Biochemist: Which surface of the target does this antibody Fv cover?

Structural biologist: The target is a PPC domain-containing protein from Clostridium. The Fv covers a helix bearing lysines and a glutamate, neighboring strands with hydrophobic and aromatic side chains, and charged loops. No experimental measurements enter here: structures and binding effects alike are computational predictions.

Biochemist: These are the starting sequences, each chain numbered sequentially rather than by an antibody scheme.

Target: MKFRKINSDYVIKMDKGDDLVKEITKLCESENIRGGYFTGIGAISSVKLGWFNPKEKVYETKDIEEYLEITSLVGNVGRLSNGDVLVHNHITLSDRNFNIVGGHLFEGKISLAAEIFLRDLGEELEKSQDPEFHLNFLKL

Starting Fv: VH: QVQLQQPGAELVKPGASVKLSCKASGYTFSNYKFNWVKQRPGQGLEWIGNVYYGYNARNYNEKFKNKATLTVDTSSSTAYMQLSSLTSDDSAFYYCVRWYSGDDFYWGQGTLVTVSA VL: EIVMTQAAPSVPVTPGESVSISCRSSKSLQDLEGDNYLNWFLQRPGQSPQLLIYRASDRFSGVPDRFSGSGSETAFTLRTSRVEAEDVGVYYCMQSRKDYLTFGSGTKLELK

Computed backbone of the complex, before any changes:
Amino acid sequence: MKFRKINSDYVIKMDKGDDLVKEITKLCESENIRGGYFTGIGAISSVKLGWFNPKEKVYETKDIEEYLEITSLVGNVGRLSNGDVLVHNHITLSDRNFNIVGGHLFEGKISLAAEIFLRDLGEELEKSQDPEFHLNFLKL
Amino acid sequence: QVQLQQPGAELVKPGASVKLSCKASGYTFSNYKFNWVKQRPGQGLEWIGNVYYGYNARNYNEKFKNKATLTVDTSSSTAYMQLSSLTSDDSAFYYCVRWYSGDDFYWGQGTLVTVSA
Amino acid sequence: EIVMTQAAPSVPVTPGESVSISCRSSKSLQDLEGDNYLNWFLQRPGQSPQLLIYRASDRFSGVPDRFSGSGSETAFTLRTSRVEAEDVGVYYCMQSRKDYLTFGSGTKLELK
């Protein structure tokens, strides 16, 4: 991954083989980004998607291994109460037949490149565990 | 340096439940999976399930689906496994193993669970 | 569903010997980028397992260079070029190709 900071914005290029969520997390750690949001496009070769079942209060997951277009990546970053970075992102993907699939992004391996813009809000966004769903949401 | 702290031993009665803890020190990436692994004395390693640290997303080995319940408390950096309806077959070492990708496997020292009347 | 097989339950060795330990998987552990998600662990008596090799052939930091891993897809080998007394223990292969982990049954390295 390579990046360039322009004012409060980060222009990011991820390389083949990069782990999408891990690279965003590393950037937030090294640049001390405590709250922000990002969007991106690119290509992926494997992905783990999630759908949260609100009745069972669990994620259902799906693994896809094929070359896919990242048609939309949207997410935000914040800090857990213990200071750890939490990335929350959803992705939509297109296959070679132009069928669309998407969901919560747990894991993604870049196949060609990804181009991502991240805005540093300059303030801490705390994320805390919801007592009903046990998920970490923004605490506003 | 990442360390996973597990209690050394738990003595429990048949039919009871036990809740095993795995406390992470240092930084914990939200997508780390906390895996739980069973090992009976002198025997091999058996995967029970895992949970994503920041998302509380859980996966179970079908064999353990009705035996184990995995949870995470991110405020204390602790993963938990509850074992229910204990029998002598549940007497074993139970390891927590944190992993996401590559070489970042970290093993706790294990908790010896002894189920005894 | 991925089953890991270690055919040899033990291997007796003399210190200084070269040894190989085999592992097979029921399905390919190779992804579209060519990475193989096969890991080797050593469990010494009374200890938790420790990582030796990841991605089939990459040595973990601090592991002696006498250890090497090879193979791809469904067939893998851990080799040590010169066994030392500290190498005694049970060697496990493990797949991390899927979100579940599957271990081989282990191969015990024993001194003659």

How are mutants compared?

Structural biologist: Each is built on and compared with the reference, the best design so far, and only improvements carry forward. I label Fv residues heavy-chain or light-chain; unlabelled residues belong to the target.

Biochemist: What does heavy-chain p.Gly54Asn/light-chain p.Arg97Pro do?

Structural biologist: Predicted affinity is about unchanged. Heavy-chain Asn54 hydrogen-bonds to Asn136, as the glycine backbone does, and adds contact with Leu86. The light-chain proline gives up a salt bridge to Glu65, and heavy-chain Thr74 leaves Leu80. These changes may offset each other, or each may matter little.

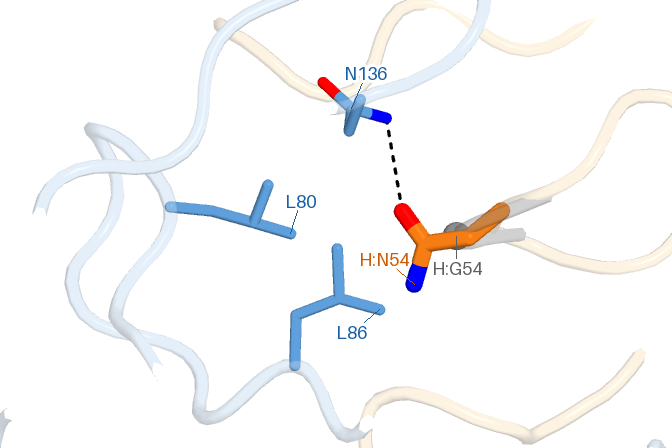
Heavy-chain p.Gly54Asn, with the old side chain gray, the new one orange, and target Leu80, Leu86 and Asn136 blue. Throughout, dashed lines are the polar contacts of just the one model drawn; some don't hold up in repeat predictions, and the text doesn't count them.

Biochemist: And heavy-chain p.Thr28Ile/p.Ser30Leu?

Structural biologist: Predicted affinity falls. Heavy-chain Ile28 only grazes Asp84, like the threonine. Heavy-chain Leu30 reaches Leu80 as well as Leu86, but heavy-chain Thr74 loses Leu80 and heavy-chain Tyr53 loses its hydrogen bond to Asn82. The added bulk may displace useful neighbors.

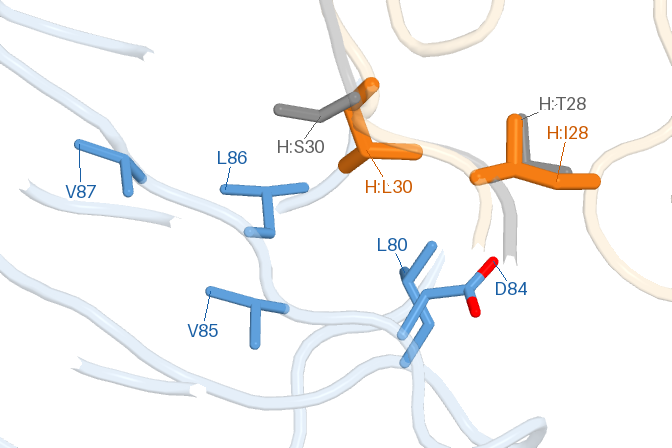
Heavy-chain p.Thr28Ile/p.Ser30Leu beside target Leu80, Asp84 and Leu86.

Biochemist: What about heavy-chain p.Tyr52Ala/light-chain p.Glu33Asp?

Structural biologist: The modelled interaction gets weaker. Alanine removes the heavy-chain ring that lies against Lys48 and Phe106 and hydrogen-bonds to Glu107. The shorter light-chain acid pairs with Lys109 instead of reaching Lys16 and Ser45. Either shortening could be responsible.

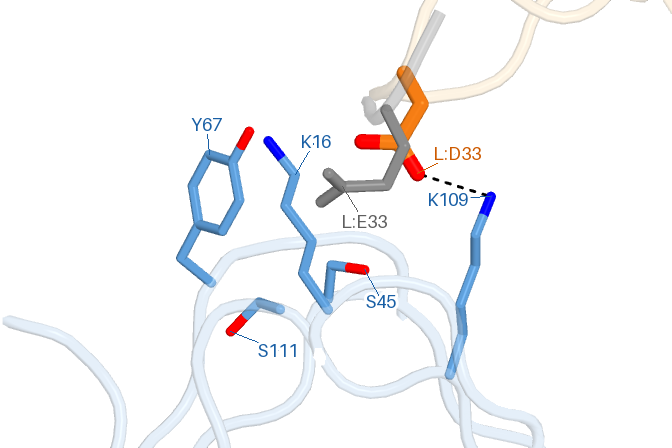
Light-chain p.Glu33Asp with target Lys16, Ser45 and Lys109.

Biochemist: How does heavy-chain p.Asn56Arg/light-chain p.Asp99Leu fare?

Structural biologist: It is computed to be unfavorable. Heavy-chain Arg56 turns a glancing contact into packing against His134 and Leu135. Light-chain Leu99 touches Lys48, Thr61 and Asp63, but cannot keep the aspartate's salt bridge to Lys48, and heavy-chain Asp104 loses its own to Lys22. Extra packing apparently fails to repay the lost charge pairs.

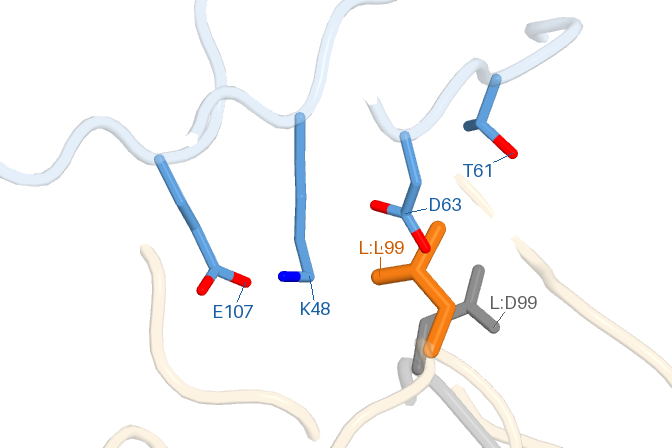
Light-chain p.Asp99Leu with target Lys48, Thr61 and Asp63.

Biochemist: What happens with heavy-chain p.Lys33Asn/p.Tyr55Ile?

Structural biologist: There is a large predicted loss. Heavy-chain Asn33 lacks the lysine's salt bridge to Glu107. Heavy-chain Ile55 contacts Tyr59 and Phe106, but surrenders the tyrosine's packing against Leu86 and His104 and its hydrogen bond to the Val87 backbone. Two neighboring anchors probably suffer at once.

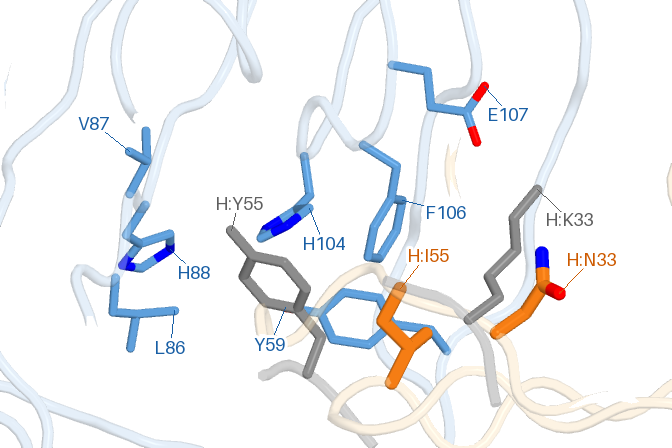
Heavy-chain p.Lys33Asn/p.Tyr55Ile with target Leu86, His104, Phe106 and Glu107.

Biochemist: And heavy-chain p.Tyr55His/light-chain p.Leu32Ala?

Structural biologist: This mutant is predicted to bind more weakly. The smaller heavy-chain ring retains only Phe106. Light-chain Ala32 just brushes Glu65, whereas leucine lies along Glu65, Glu66 and Tyr67, and nearby light-chain bonds to Lys16 and Lys109 disappear. Both sites seem underfilled.

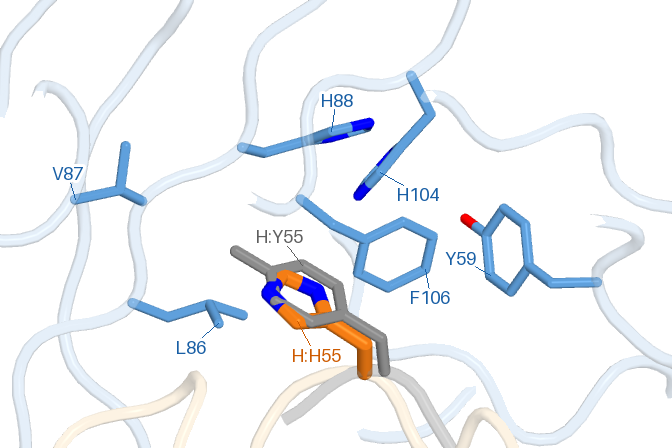
Heavy-chain p.Tyr55His among target Leu86, His104 and Phe106.

Biochemist: What about heavy-chain p.Lys33His/p.Gly54Asn?

Structural biologist: Predicted affinity falls. Histidine, shorter and mostly uncharged, loses the Glu107 salt bridge, while heavy-chain Asn54 contacts Leu86 without bonding to Asn136. Since that asparagine also appears in a neutral mutant, suspicion rests on losing the lysine, though neither pair isolates it.

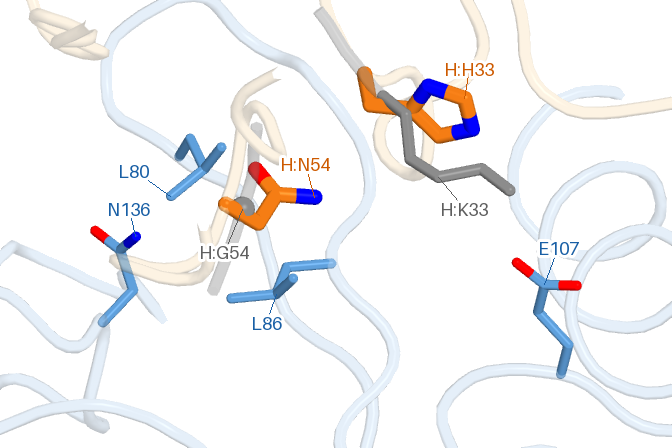
Heavy-chain p.Lys33His/p.Gly54Asn with target Leu86, Glu107 and Asn136.

Biochemist: What does heavy-chain p.Gly54Tyr/light-chain p.Asp35Gly do?

Structural biologist: The modelled interaction is about as strong, although the Fv shifts position. Heavy-chain Tyr54 trades the Asn136 bond for one to the Val87 backbone and reaches Val21, Leu86 and Phe106. Meanwhile heavy-chain Phe29 loses its helix contacts, and the light-chain glycine forfeits a salt bridge to Lys109, plausibly cancelling any benefit.

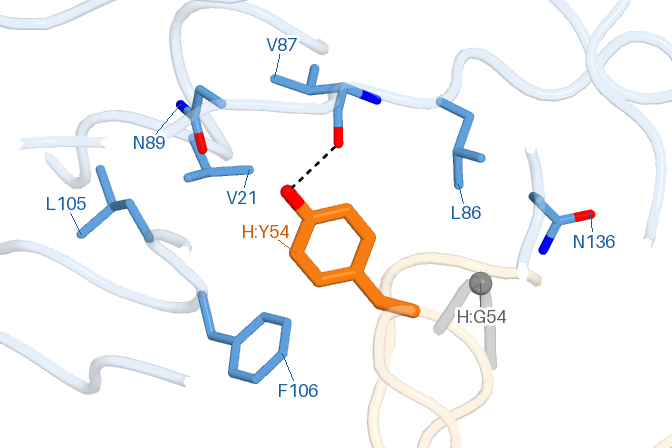
Heavy-chain p.Gly54Tyr with target Val21, Leu86, Val87 and Phe106.

Biochemist: And heavy-chain p.Tyr27Phe/p.Tyr55Arg?

Structural biologist: Predicted affinity holds roughly steady. Heavy-chain Phe27 loses the hydrogen bond to Glu29, but heavy-chain Thr28 takes it over. Heavy-chain Arg55 preserves the contacts with His104, Phe106 and the Val87 backbone, suggesting that a long side chain with a flat end can stand in for tyrosine.

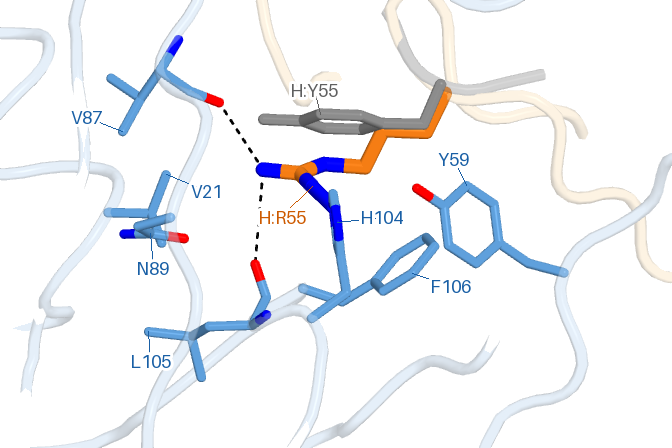
Heavy-chain p.Tyr55Arg with target Val87, His104 and Phe106.

Biochemist: How does heavy-chain p.Thr28Ser/p.Phe29Tyr fare?

Structural biologist: Predicted affinity rises, and this becomes the reference. Where threonine only skims Asp84, heavy-chain Ser28 rests against it, hydrogen-bonds to Glu29 and pairs backbone to backbone with Val85. Heavy-chain Ser30 also bonds to the Val85 backbone. Heavy-chain Tyr29 keeps Thr25 and exchanges Val21 and Lys22 for Lys26. The unbranched serine may let the loop settle against the strand, though the tyrosine could contribute.

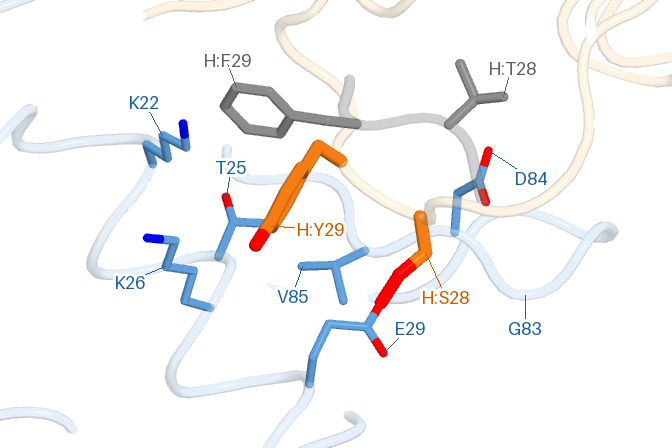
Heavy-chain p.Thr28Ser/p.Phe29Tyr with target Thr25, Lys26, Glu29 and Val85.

Biochemist: What happens with heavy-chain p.Tyr29Leu/p.Tyr52His?

Structural biologist: It is computed to be about neutral. Heavy-chain Leu29 leaves Thr25 and Lys26, and heavy-chain His52 keeps Phe106 but loses Lys48 and Glu107. New contacts elsewhere, with Tyr59, Val87 and His134, may compensate; neither tyrosine appears indispensable.

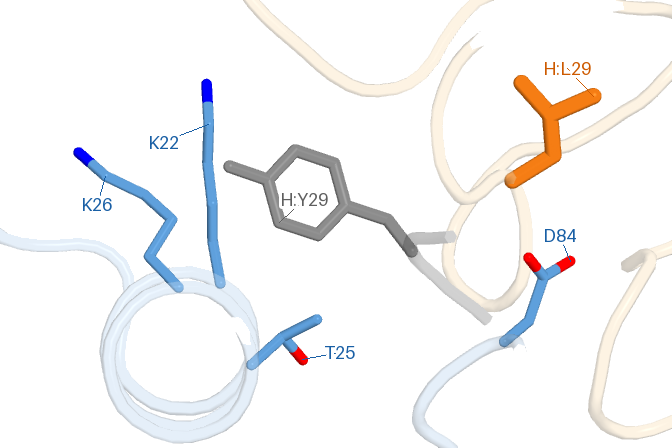
Heavy-chain p.Tyr29Leu with target Thr25, Lys26 and Asp84.

Biochemist: And heavy-chain p.Asn31Tyr/light-chain p.Leu32Glu?

Structural biologist: That gives a predicted loss. Heavy-chain Tyr31 extends beyond Val21 to Lys22 and Thr25, but light-chain Glu32 loses the leucine's close packing and its backbone hydrogen bonds to Glu65 and Tyr67. A carboxylate probably sits poorly beside Glu65 and Glu66.

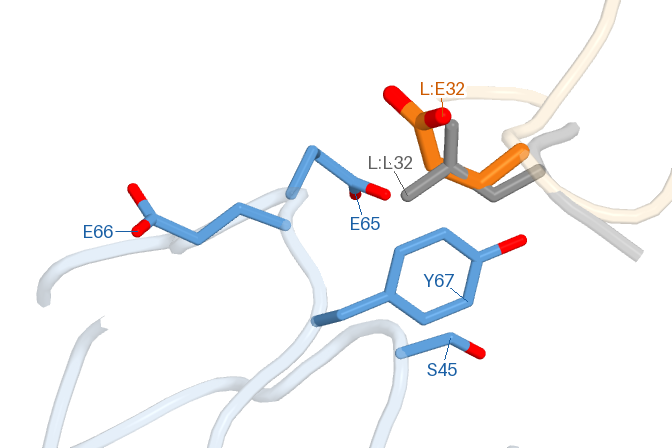
Light-chain p.Leu32Glu with target Ser45, Glu65, Glu66 and Tyr67.

Biochemist: What about heavy-chain p.Tyr29Arg/p.Ala57Pro?

Structural biologist: The modelled interaction gets weaker. Heavy-chain Arg29 exchanges Thr25 and Lys26 for Glu29 and Val85, approaching the like charge of Arg79, and heavy-chain Ser30 loses its Val85 bond. Heavy-chain Pro57 adds Tyr59 to its Phe106 contact but restricts the backbone. Repulsion or loop strain could be the cost.

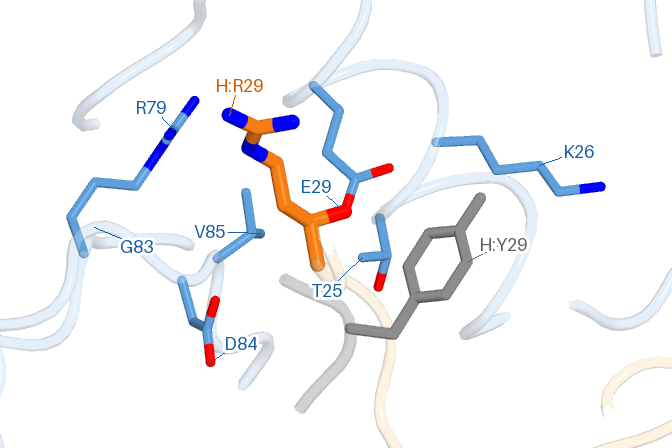
Heavy-chain p.Tyr29Arg with target Glu29, Arg79 and Val85.

Biochemist: What does heavy-chain p.Ser28Thr/light-chain p.Asp31Arg do?

Structural biologist: Predicted affinity falls. Restoring the heavy-chain threonine removes the hydrogen bonds to Glu29 and Val85, consistent with serine fitting better. However, light-chain Arg31 also swaps a salt bridge with Lys109 for one with Glu65, so the reversion is not isolated.

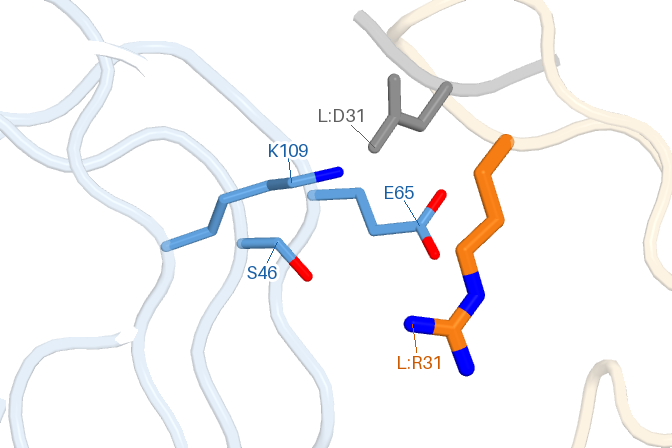
Light-chain p.Asp31Arg with target Glu65 and Lys109.

Biochemist: And heavy-chain p.Tyr29Arg/p.Tyr53Phe?

Structural biologist: Little changes in predicted affinity. Heavy-chain Arg29 leaves the helix and merely brushes Asp84, while heavy-chain Phe53 loses Leu80 and the hydrogen bonds to Asn82 and Asp84. The contacts do not explain this tolerance, but the arginine evidently need not be costly.

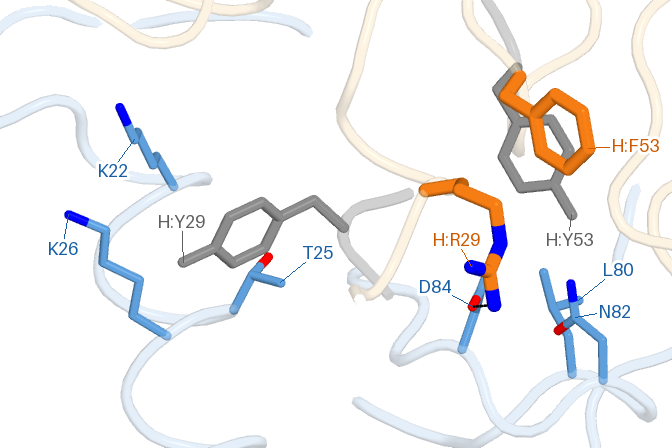
Heavy-chain p.Tyr29Arg/p.Tyr53Phe with target Thr25, Leu80, Asn82 and Asp84.

Biochemist: What about heavy-chain p.Tyr55Phe/p.Ser101Phe?

Structural biologist: This mutant is predicted to bind more tightly and becomes the reference. Heavy-chain Phe55 keeps the tyrosine's contacts with Tyr59, Leu86, His88, His104 and Phe106, so the hydroxyl seems unnecessary. Heavy-chain Phe101 replaces hydrogen bonds to Lys22 with packing against Asp19 and Lys109, and heavy-chain Asp103 now pairs with Lys22. Covering more surface while the lysine keeps a partner may help, though the mutations' shares are unknown.

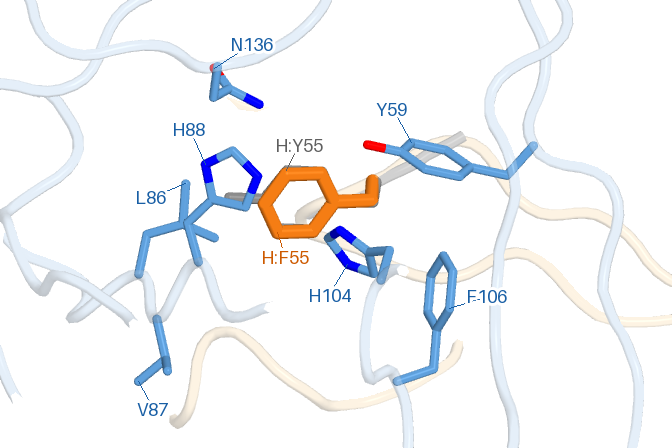
Heavy-chain p.Tyr55Phe among target Tyr59, Leu86, His88, His104 and Phe106.

Biochemist: How does heavy-chain p.Tyr100Phe/p.Asp103Glu fare?

Structural biologist: The modelled interaction gets stronger, and both mutations join the reference. Heavy-chain Phe100 spreads from Lys22 onto Thr25 and Lys26. Heavy-chain Glu103 forms salt bridges with both lysines, where aspartate reaches only Lys22. The pair plausibly suits lysine's dual nature, with a ring for the hydrocarbon stems and a longer acid for the charged tips.

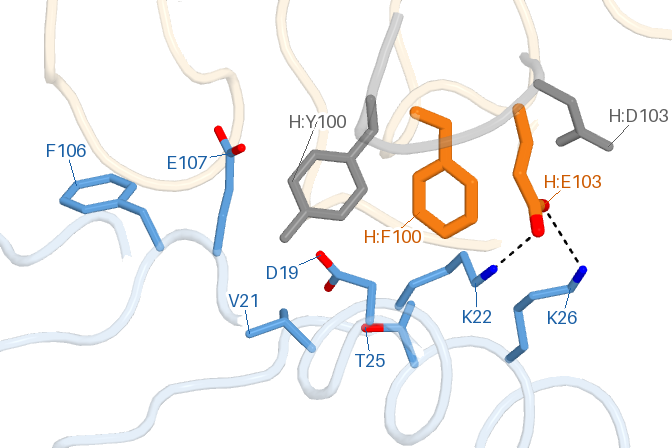
Heavy-chain p.Tyr100Phe/p.Asp103Glu with target Lys22, Thr25 and Lys26.

Biochemist: Which design is best overall?

Structural biologist: This reference, with a large predicted gain over the start and a confidently modelled interface. It carries heavy-chain p.Thr28Ser/p.Phe29Tyr/p.Tyr55Phe/p.Tyr100Phe/p.Ser101Phe/p.Asp103Glu and the original light chain.

Final Fv: VH: QVQLQQPGAELVKPGASVKLSCKASGYSYSNYKFNWVKQRPGQGLEWIGNVYYGFNARNYNEKFKNKATLTVDTSSSTAYMQLSSLTSDDSAFYYCVRWFFGEDFYWGQGTLVTVSA VL: EIVMTQAAPSVPVTPGESVSISCRSSKSLQDLEGDNYLNWFLQRPGQSPQLLIYRASDRFSGVPDRFSGSGSETAFTLRTSRVEAEDVGVYYCMQSRKDYLTFGSGTKLELK

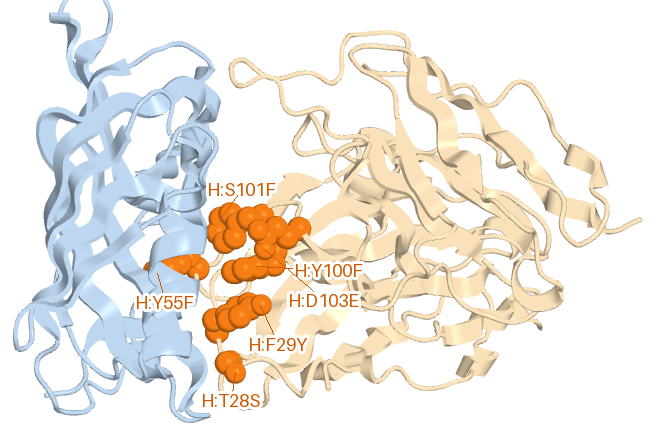
The whole final complex, with the target pale blue, the Fv pale orange, and side chains that differ from the start as orange spheres.

Biochemist: So what does this target want from a binder?

Structural biologist: The predictions favor an aromatic center surrounded by matched charges. Heavy-chain Phe55 fills the patch around Leu86, His104 and Phe106, where tyrosine and arginine are also accommodated. Heavy-chain Phe100 and Phe101 cover the helix, with heavy-chain Glu103 bridging its lysines. Small, polar heavy-chain Ser28 and Ser30 bond to the Val85 backbone, and heavy-chain Lys33 pairs with Glu107. Light-chain Leu32 lies along Glu65 to Tyr67, while light-chain acids at 31, 33, 35 and 99 meet Lys16, Lys48 and Lys109.

Heavy-chain positions 29 and 54 look more tolerant. Because mutations come in pairs, individual preferences remain inferences, but the predictions argue against added bulk at heavy-chain 28 and 30, replacing heavy-chain Lys33, alanine at heavy-chain 52, and isoleucine or histidine at heavy-chain 55. They likewise disfavor a tiny or acidic residue at light-chain 32 and removing the negative charge at light-chain 31 or 99.